Student: The target is a serine/threonine protein phosphatase from Actinomycetes, possibly a single domain of it: MSAPPPEGLPDPEDVFDHLRREDGEHVGYIEMSADGRFIPYDRLWVRRSEAMELDEAEAVLDAIGLRLLAEDWLLEEDDLQTGEASWTRVRIREIHRDRVIVARAMEDLSATNIAKSVDLIGAIELPLPTTRLRSAS

The starting design is an 82-residue minibinder: GRVERLYGKGRIYPLPGYEPVAEAEKDGYKYHVEFSKKKRIILVRVRRDDDIYFFPYKLADPDVKVEDVDLEELLEEVAREL

Modelled complex:
């Protein structure tokens, strides 16, 4: 059971999950348009191309894979003192169908055992799609 | 669960700049352990159904090789965080 997509997303009856054949990873979503063509969306529900043939849409998502979810992002936050937007470097911690959880990176720690490099304090949940995340590159 | 050690071998799709280290499966969760030599980060990616979790760990001691890491202990720690 899932919530309907937010405004501006395709009709859920016209969308199916795309699983990469080689490893079964859920790498995105594909919308079948009325004219029989297909539109690829990544796991953040960002449209990745214009309408195309199915095998092409699948190839787009396969090439993206999950790499965008493992990169650094900038999160838009309001500066409480000025009211202006500011952008904080974050990492994606969790991705779900309808939301993403991001958190600020921790400073690295050394030990004889492995230390976590990400601090979960201050984790922020965003509904998808979101305009509050942009690539840090 | 069983830990299959890969250490650069295998057919999984590691993230750019990472090499595969290990895979495991337990309680419906699939675990992929990947290592970036440049960043010295061990990334544990966990999936169940549509949900994906990322646990980055810094391998800060330069004398420790990824092969020296107790993977079973690491994955047990990740599992407690899920």
């Amino acid at each position: 059971m899932s919530a309907p997509p937010p405004e501006g997303l395709p009709d859920p009856e016209d969308v199916f999950d795309h699983l990469r054949r080689e490893d079964g990873e859920h790498v995105g979503y594909i919308e079948m348009s009325a004219d029989g063509r297909f539109i690829p969306y990544d796991r953040l529900w960002v449209r990745r191309s214009e309408a195309m043939e199915l095998d092409e849409a699948e190839a787009v998502l396969d090439a993206i894979g999950l790499r965008l979810l493992a990169e650094d992002w900038l999160l838009e936050e309001d500066d409480l003192q000025t009211g202006e937007a500011s952008w904080t470097r974050v990492r994606i911690r969790e991705i779900h169908r309808d939301r993403v959880i991001v958190a600020r990176a921790m400073e690295d720690l050394s030990a004889t055992n492995i230390a976590k490099s990400v601090d979960l304090i201050g984790a922020i949940e965003l509904p998808l799609p979101t305009t509050r995340l942009r690539s840090a590159s | 669960g069983r830990v299959e050690r890969l250490y650069g071998k295998g057919r999984i799709y590691p993230l750019p700049g990472y090499e595969p280290v290990a895979e495991a499966e337990k309680d419906g969760y699939k675990y992929h352990v990947e290592f970036s030599k440049k960043k010295r980060i061990i990334l544990v990616r966990v999936r169940r159904d549509d949900d994906i979790y990322f646990f980055p760990y810094k391998l800060a001691d330069p004398d420790v090789k990824v092969e020296d890491v107790d993977l079973e202990e690491l994955l047990e720690e990740v599992a407690r965080e899920l």

How does it sit?

Tutor: Every structure and outcome here reflects how a prediction model sees the interface, with nothing measured in a lab. The binder's fourth strand pairs with a target strand, through backbone hydrogen bonds from I52 to target I95 and from F54 to target R93. Those binder side chains, with L15, cover a hydrophobic patch that includes target L66, L69 and A70. Binder R45 and R47 form salt bridges with target E25, and binder D50 forms one with target R97.

Student: What happens with Y57E, on the fourth strand?

Tutor: Y57 rests against target I114 and K116. The candidate scores below the starting design. The glutamate finds no lasting contact, so losing the ring's packing probably matters here.

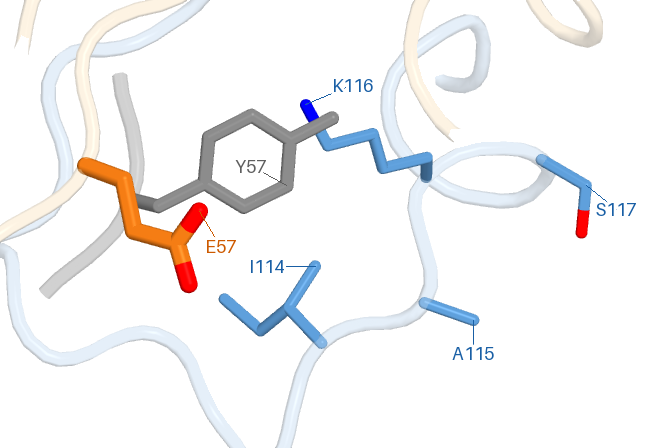
Y57E beside target I114 and K116, with the old side chain gray, the new one orange and target residues blue. Throughout, dashed lines are the polar contacts of just the one model drawn; a bond that most other predictions lack is treated as absent in the text.

Student: And F55P with E81K?

Tutor: F55, on the same strand, has no stable target contact, while E81, on the first helix, forms a salt bridge with target K116. Predicted binding is greatly reduced, and no reliable pose emerges. Proline may distort the strand and lysine may repel target K116, but their effects cannot be separated.

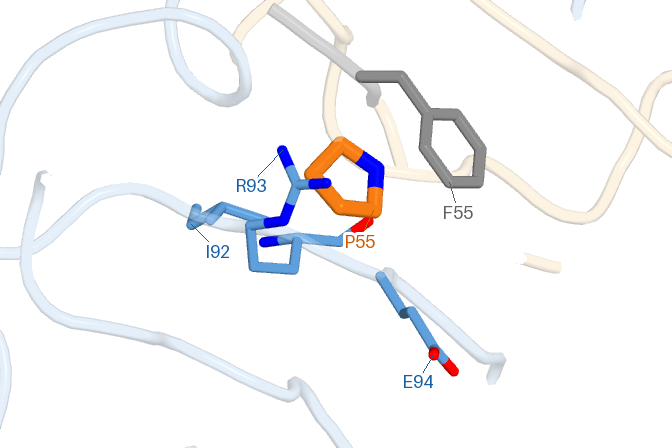
F55P laid onto the earlier design's pose, near target I92, R93 and E94.

Student: What about D51E with Y57L?

Tutor: D51, on the fourth strand, lies against target H96 and hydrogen-bonds to it, and Y57 meets target I114 and K116. The predicted effect is strongly negative. The binder's placement becomes uncertain, perhaps because both ends of the strand are disturbed.

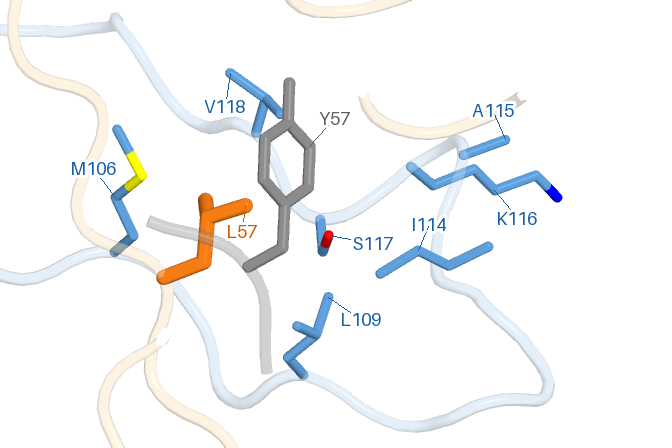
Y57L among target residues including I114, K116 and V118.

Student: How does F54P with A60L fare?

Tutor: Besides its backbone bond, F54 contacts target L69 and I92, while loop residue A60 grazes target S110. This candidate scores far below the start, with no dependable pose. Proline is a plausible cause, since it lacks the amide hydrogen used in strand pairing, though A60L may contribute.

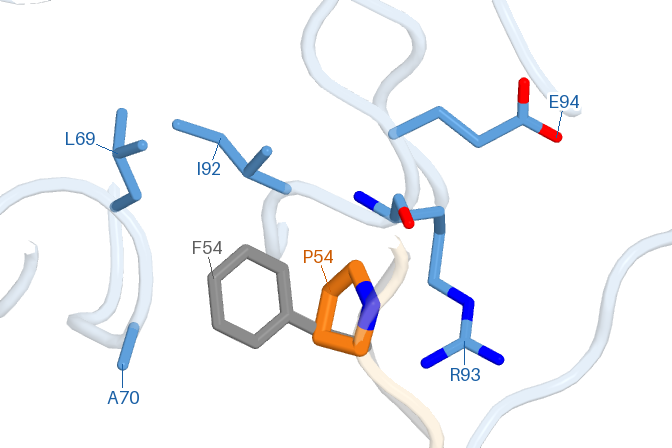
F54P laid onto the earlier design's pose, near target L69, I92 and R93.

Student: What does D51E do alone?

Tutor: It replaces the aspartate that bonds to target H96, and is predicted to destabilize the complex severely. The binder has no clear placement. The charge is the same, so the extra methylene probably spoils a close fit. This replacement could by itself explain the earlier result with Y57L.

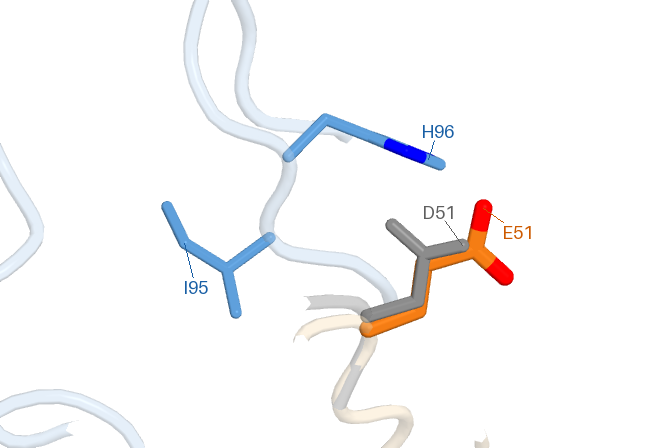
D51E beside target I95 and H96.

Student: And I52V?

Tutor: I52 nestles against target L66 and I95 within the strand pairing. The candidate underperforms the start in silico, and its pose is uncertain. Valine suits strands but is one carbon smaller, so it may underfill this spot.

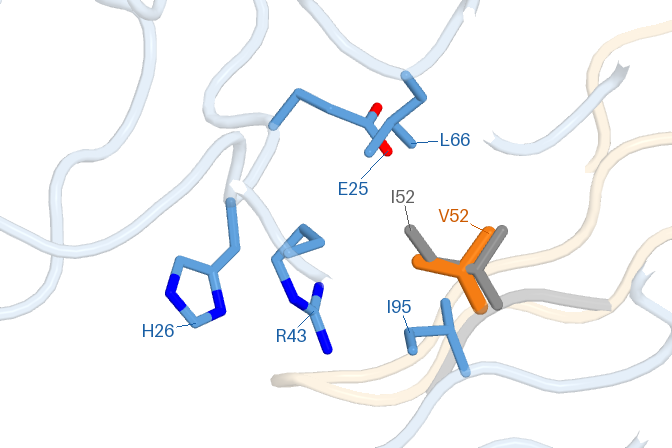
I52V with target residues including L66 and I95.

Student: What about F54L?

Tutor: The F54 ring sits against target L69 and I92. Predicted binding is greatly improved, making this the best design so far. Leucine keeps those contacts and the backbone bond, and adds packing against target R93. Binder L15 and I52 now reach target L69 too, although Y13 loses its hydrogen bond to target E22 and R45 leaves target L66. A smaller hydrophobic side chain may let its neighbours settle closer while, unlike proline, preserving the pairing. F54L is carried forward.

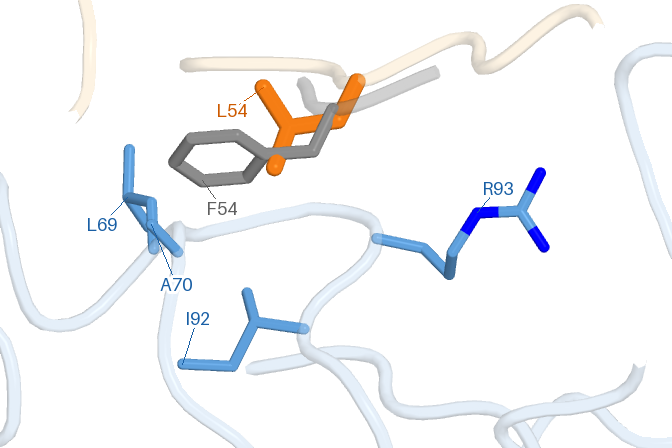
F54L among target L69, A70, I92 and R93.

Student: On that design, what do L15N and K58M do?

Tutor: Loop residue L15 covers target L66, L69 and A70. K58, on the fourth strand, has a salt bridge to target E107 and a backbone bond to target A115. The pair scores far below the best design so far. Asparagine only skims target L66 and R67, and methionine holds no contact, though binder I12 reaches target E22. A polar group probably suits the hydrophobic patch poorly, and the lost K58 bonds may also count.

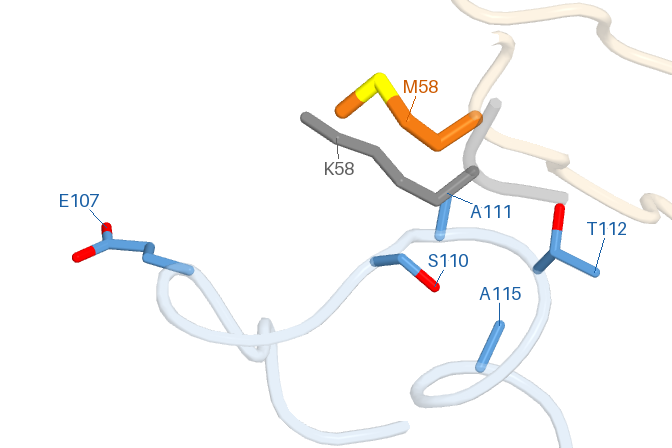
K58M near target E107, S110 and A115.

Student: And A60G with E81H?

Tutor: In this design A60 makes a backbone hydrogen bond with target N113, and E81 has no regular target partner. Predicted binding is essentially unchanged, so neither replacement is kept. Neither new residue engages the target, binder Y57 and V69 leave target I114, and K58 loses its bond to target A115. That suggests these contacts contribute little here.

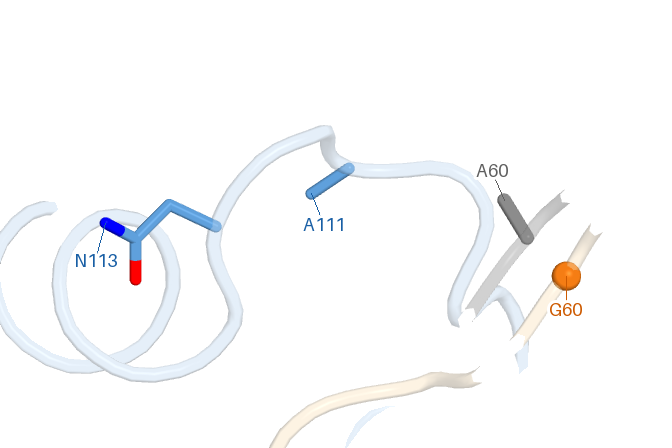
A60G near target A111 and N113.

Student: What about D49G with Y57E?

Tutor: D49, in the loop before the fourth strand, makes no sustained target contact, while Y57 lies against target I114 and A115. The predicted effect is positive, and both replacements join F54L in the best design so far. E57 still touches target I114, and G49 has no partner. Hydrogen bonds from binder R47, K58 and A60 to the target backbone disappear, so the contacts don't explain the gain.

Student: How does that square with Y57E alone?

Tutor: That candidate has F54 and D49, so the setting differs. Glycine might ease the loop's turn, or L54 might make the tyrosine dispensable, but neither new replacement can be credited separately.

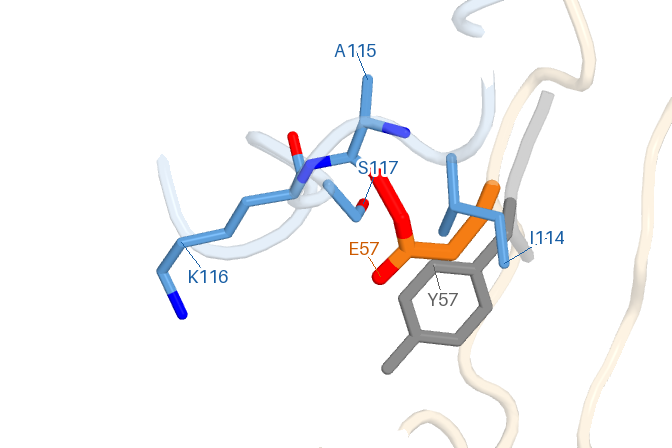
Y57E beside target I114, A115, K116 and S117.

Student: From there, how does P16V fare?

Tutor: Loop residue P16 leans on target R67. Predicted binding is reduced. Valine loses that contact and merely brushes target A70, so proline's rigid ring may help hold the loop against the target helix.

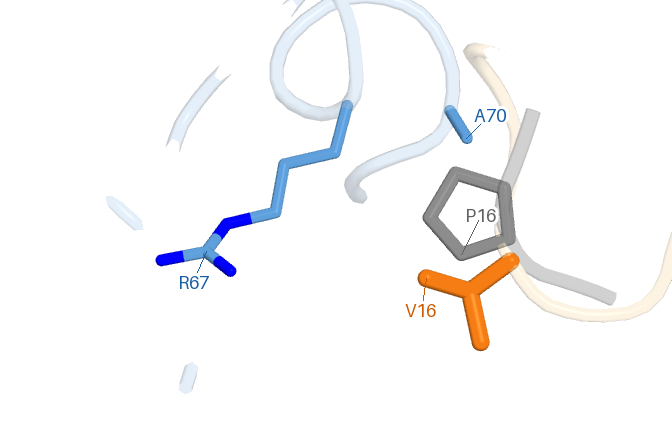
P16V near target R67 and A70.

Student: And R45H?

Tutor: R45, on the third strand, forms a salt bridge with target E25. The candidate underperforms in silico by a wide margin. Histidine hardly reaches target E25 or L66. Being shorter and mostly uncharged, it probably cannot sustain the ion pair.

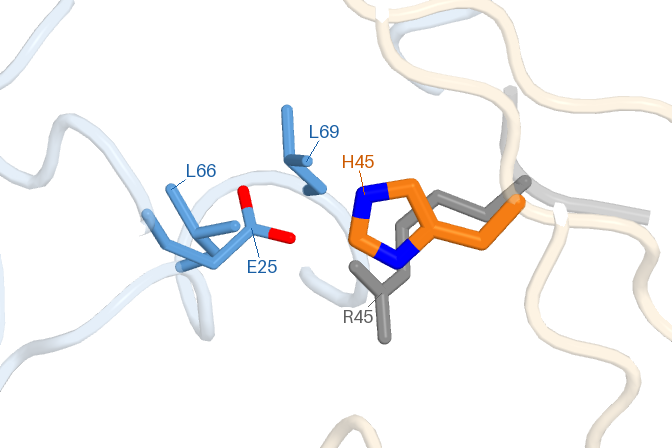
R45H near target E25, L66 and L69.

Student: What happens with Y13P and K58Y?

Tutor: Loop residue Y13 lies against target R20 and E22, and in this design again hydrogen-bonds to E22. K58 only grazes target A115. The candidate scores below the best design so far. Proline contacts target D23 instead, while Y58 makes a backbone bond with target A115. Binder E57 also bonds to the backbone of target S117, and L59 meets target I114. These gains may not offset the loss of Y13's contacts.

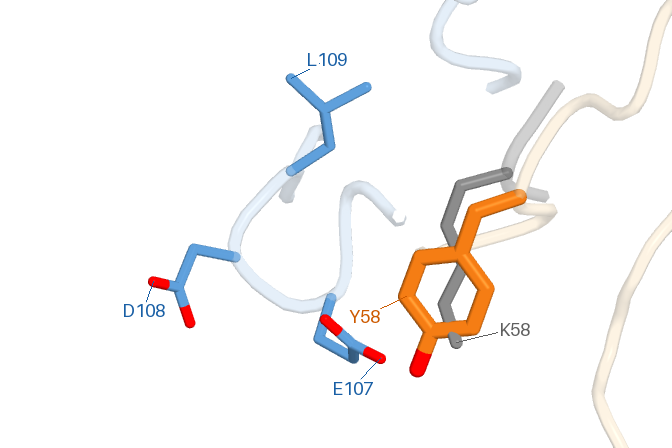
K58Y near target E107, D108 and L109.

Student: And F55P with E57F?

Tutor: F55 still lacks a firm target contact, and E57 touches target I114. Together the replacements are predicted to destabilize the complex greatly. Yet F57 spreads over target I114, K116 and S117, binder L54 and L59 gain packing, and P55 skims target S117. The contacts don't account for the drop, but both candidates with F55P fare badly, which fits proline disrupting the strand.

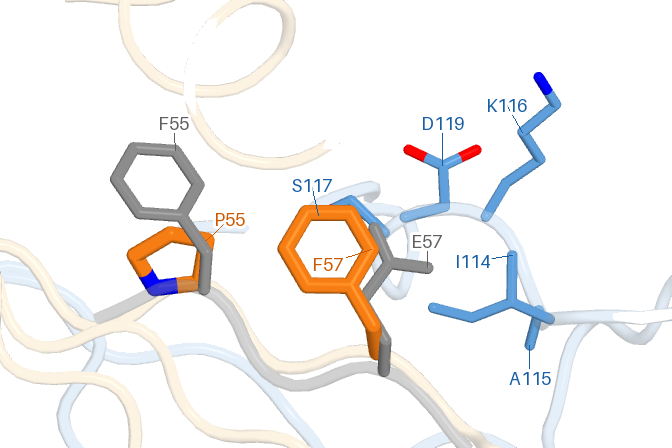
E57F and F55P with target residues including I114, K116 and S117.

Student: How about L15Q with E57Q?

Tutor: L15 covers target L66, L69 and A70, and E57 meets target I114. Predicted binding is sharply reduced. Q15 keeps target A70 and hydrogen-bonds to the backbone of target L66, but loses L69, while Q57 has no lasting partner. As with L15N, weaker hydrophobic packing is a likely cause, though neither replacement appears alone.

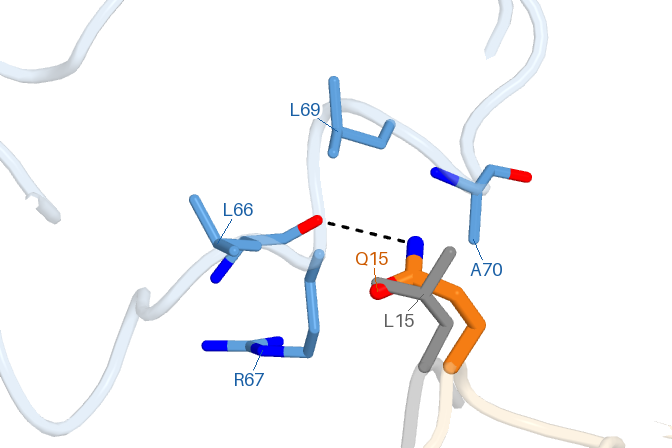
L15Q beside target L66, R67, L69 and A70.

Student: And I41F with F55L?

Tutor: I41, on the third strand, just brushes target E107, and F55 has no consistent target contact. The predicted effect is strongly negative. F41 only grazes target R91 and L55 gains nothing, so the interface offers little explanation. The replacements may upset the binder's own packing.

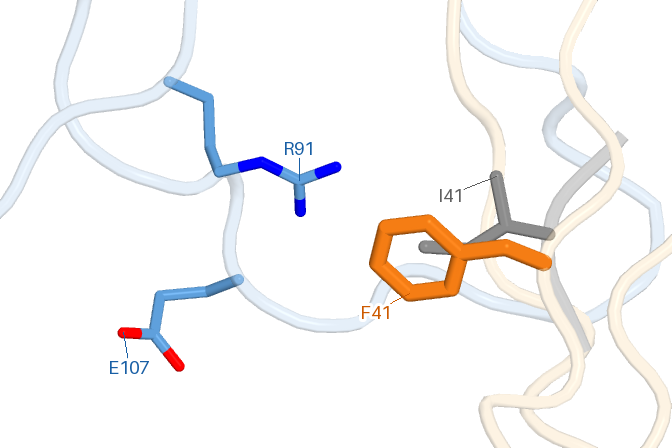
I41F near target R91 and E107.

Student: Which design is best overall?

Tutor: The one carrying D49G, F54L and Y57E, which far outperforms the start in silico and has a confidently predicted interface: GRVERLYGKGRIYPLPGYEPVAEAEKDGYKYHVEFSKKKRIILVRVRRGDDIYLFPEKLADPDVKVEDVDLEELLEEVAREL

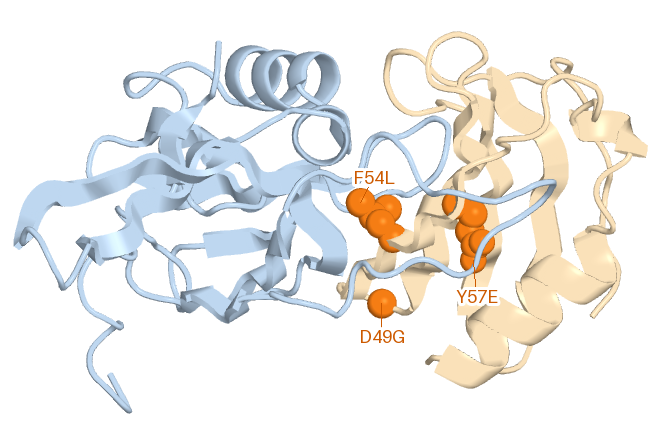
The whole final complex, with the target pale blue, the binder pale orange and the side chains that differ from the start as orange spheres.

Student: So what does this target want from a binder?

Tutor: The predictions favor a strand paired with target R93 and I95, carrying closely sized side chains: aspartate at 51 for target H96, isoleucine at 52, and leucine at 54, the only replacement that improves predicted binding by itself. Around it they favor hydrophobic L15 over target L66, L69 and A70, proline at 16 against target R67, a long positive side chain at 45 for target E25, and probably tyrosine at 13 for target R20 and E22.

Contacts near target I114 and A115 seem more negotiable, and the preference at binder position 57 appears to depend on context. The predictions argue against lengthening D51 or shrinking I52. With less certainty, because those replacements come in pairs, they also disfavor proline at 54 or 55, polar residues at 15, and changing I41 and F55 together.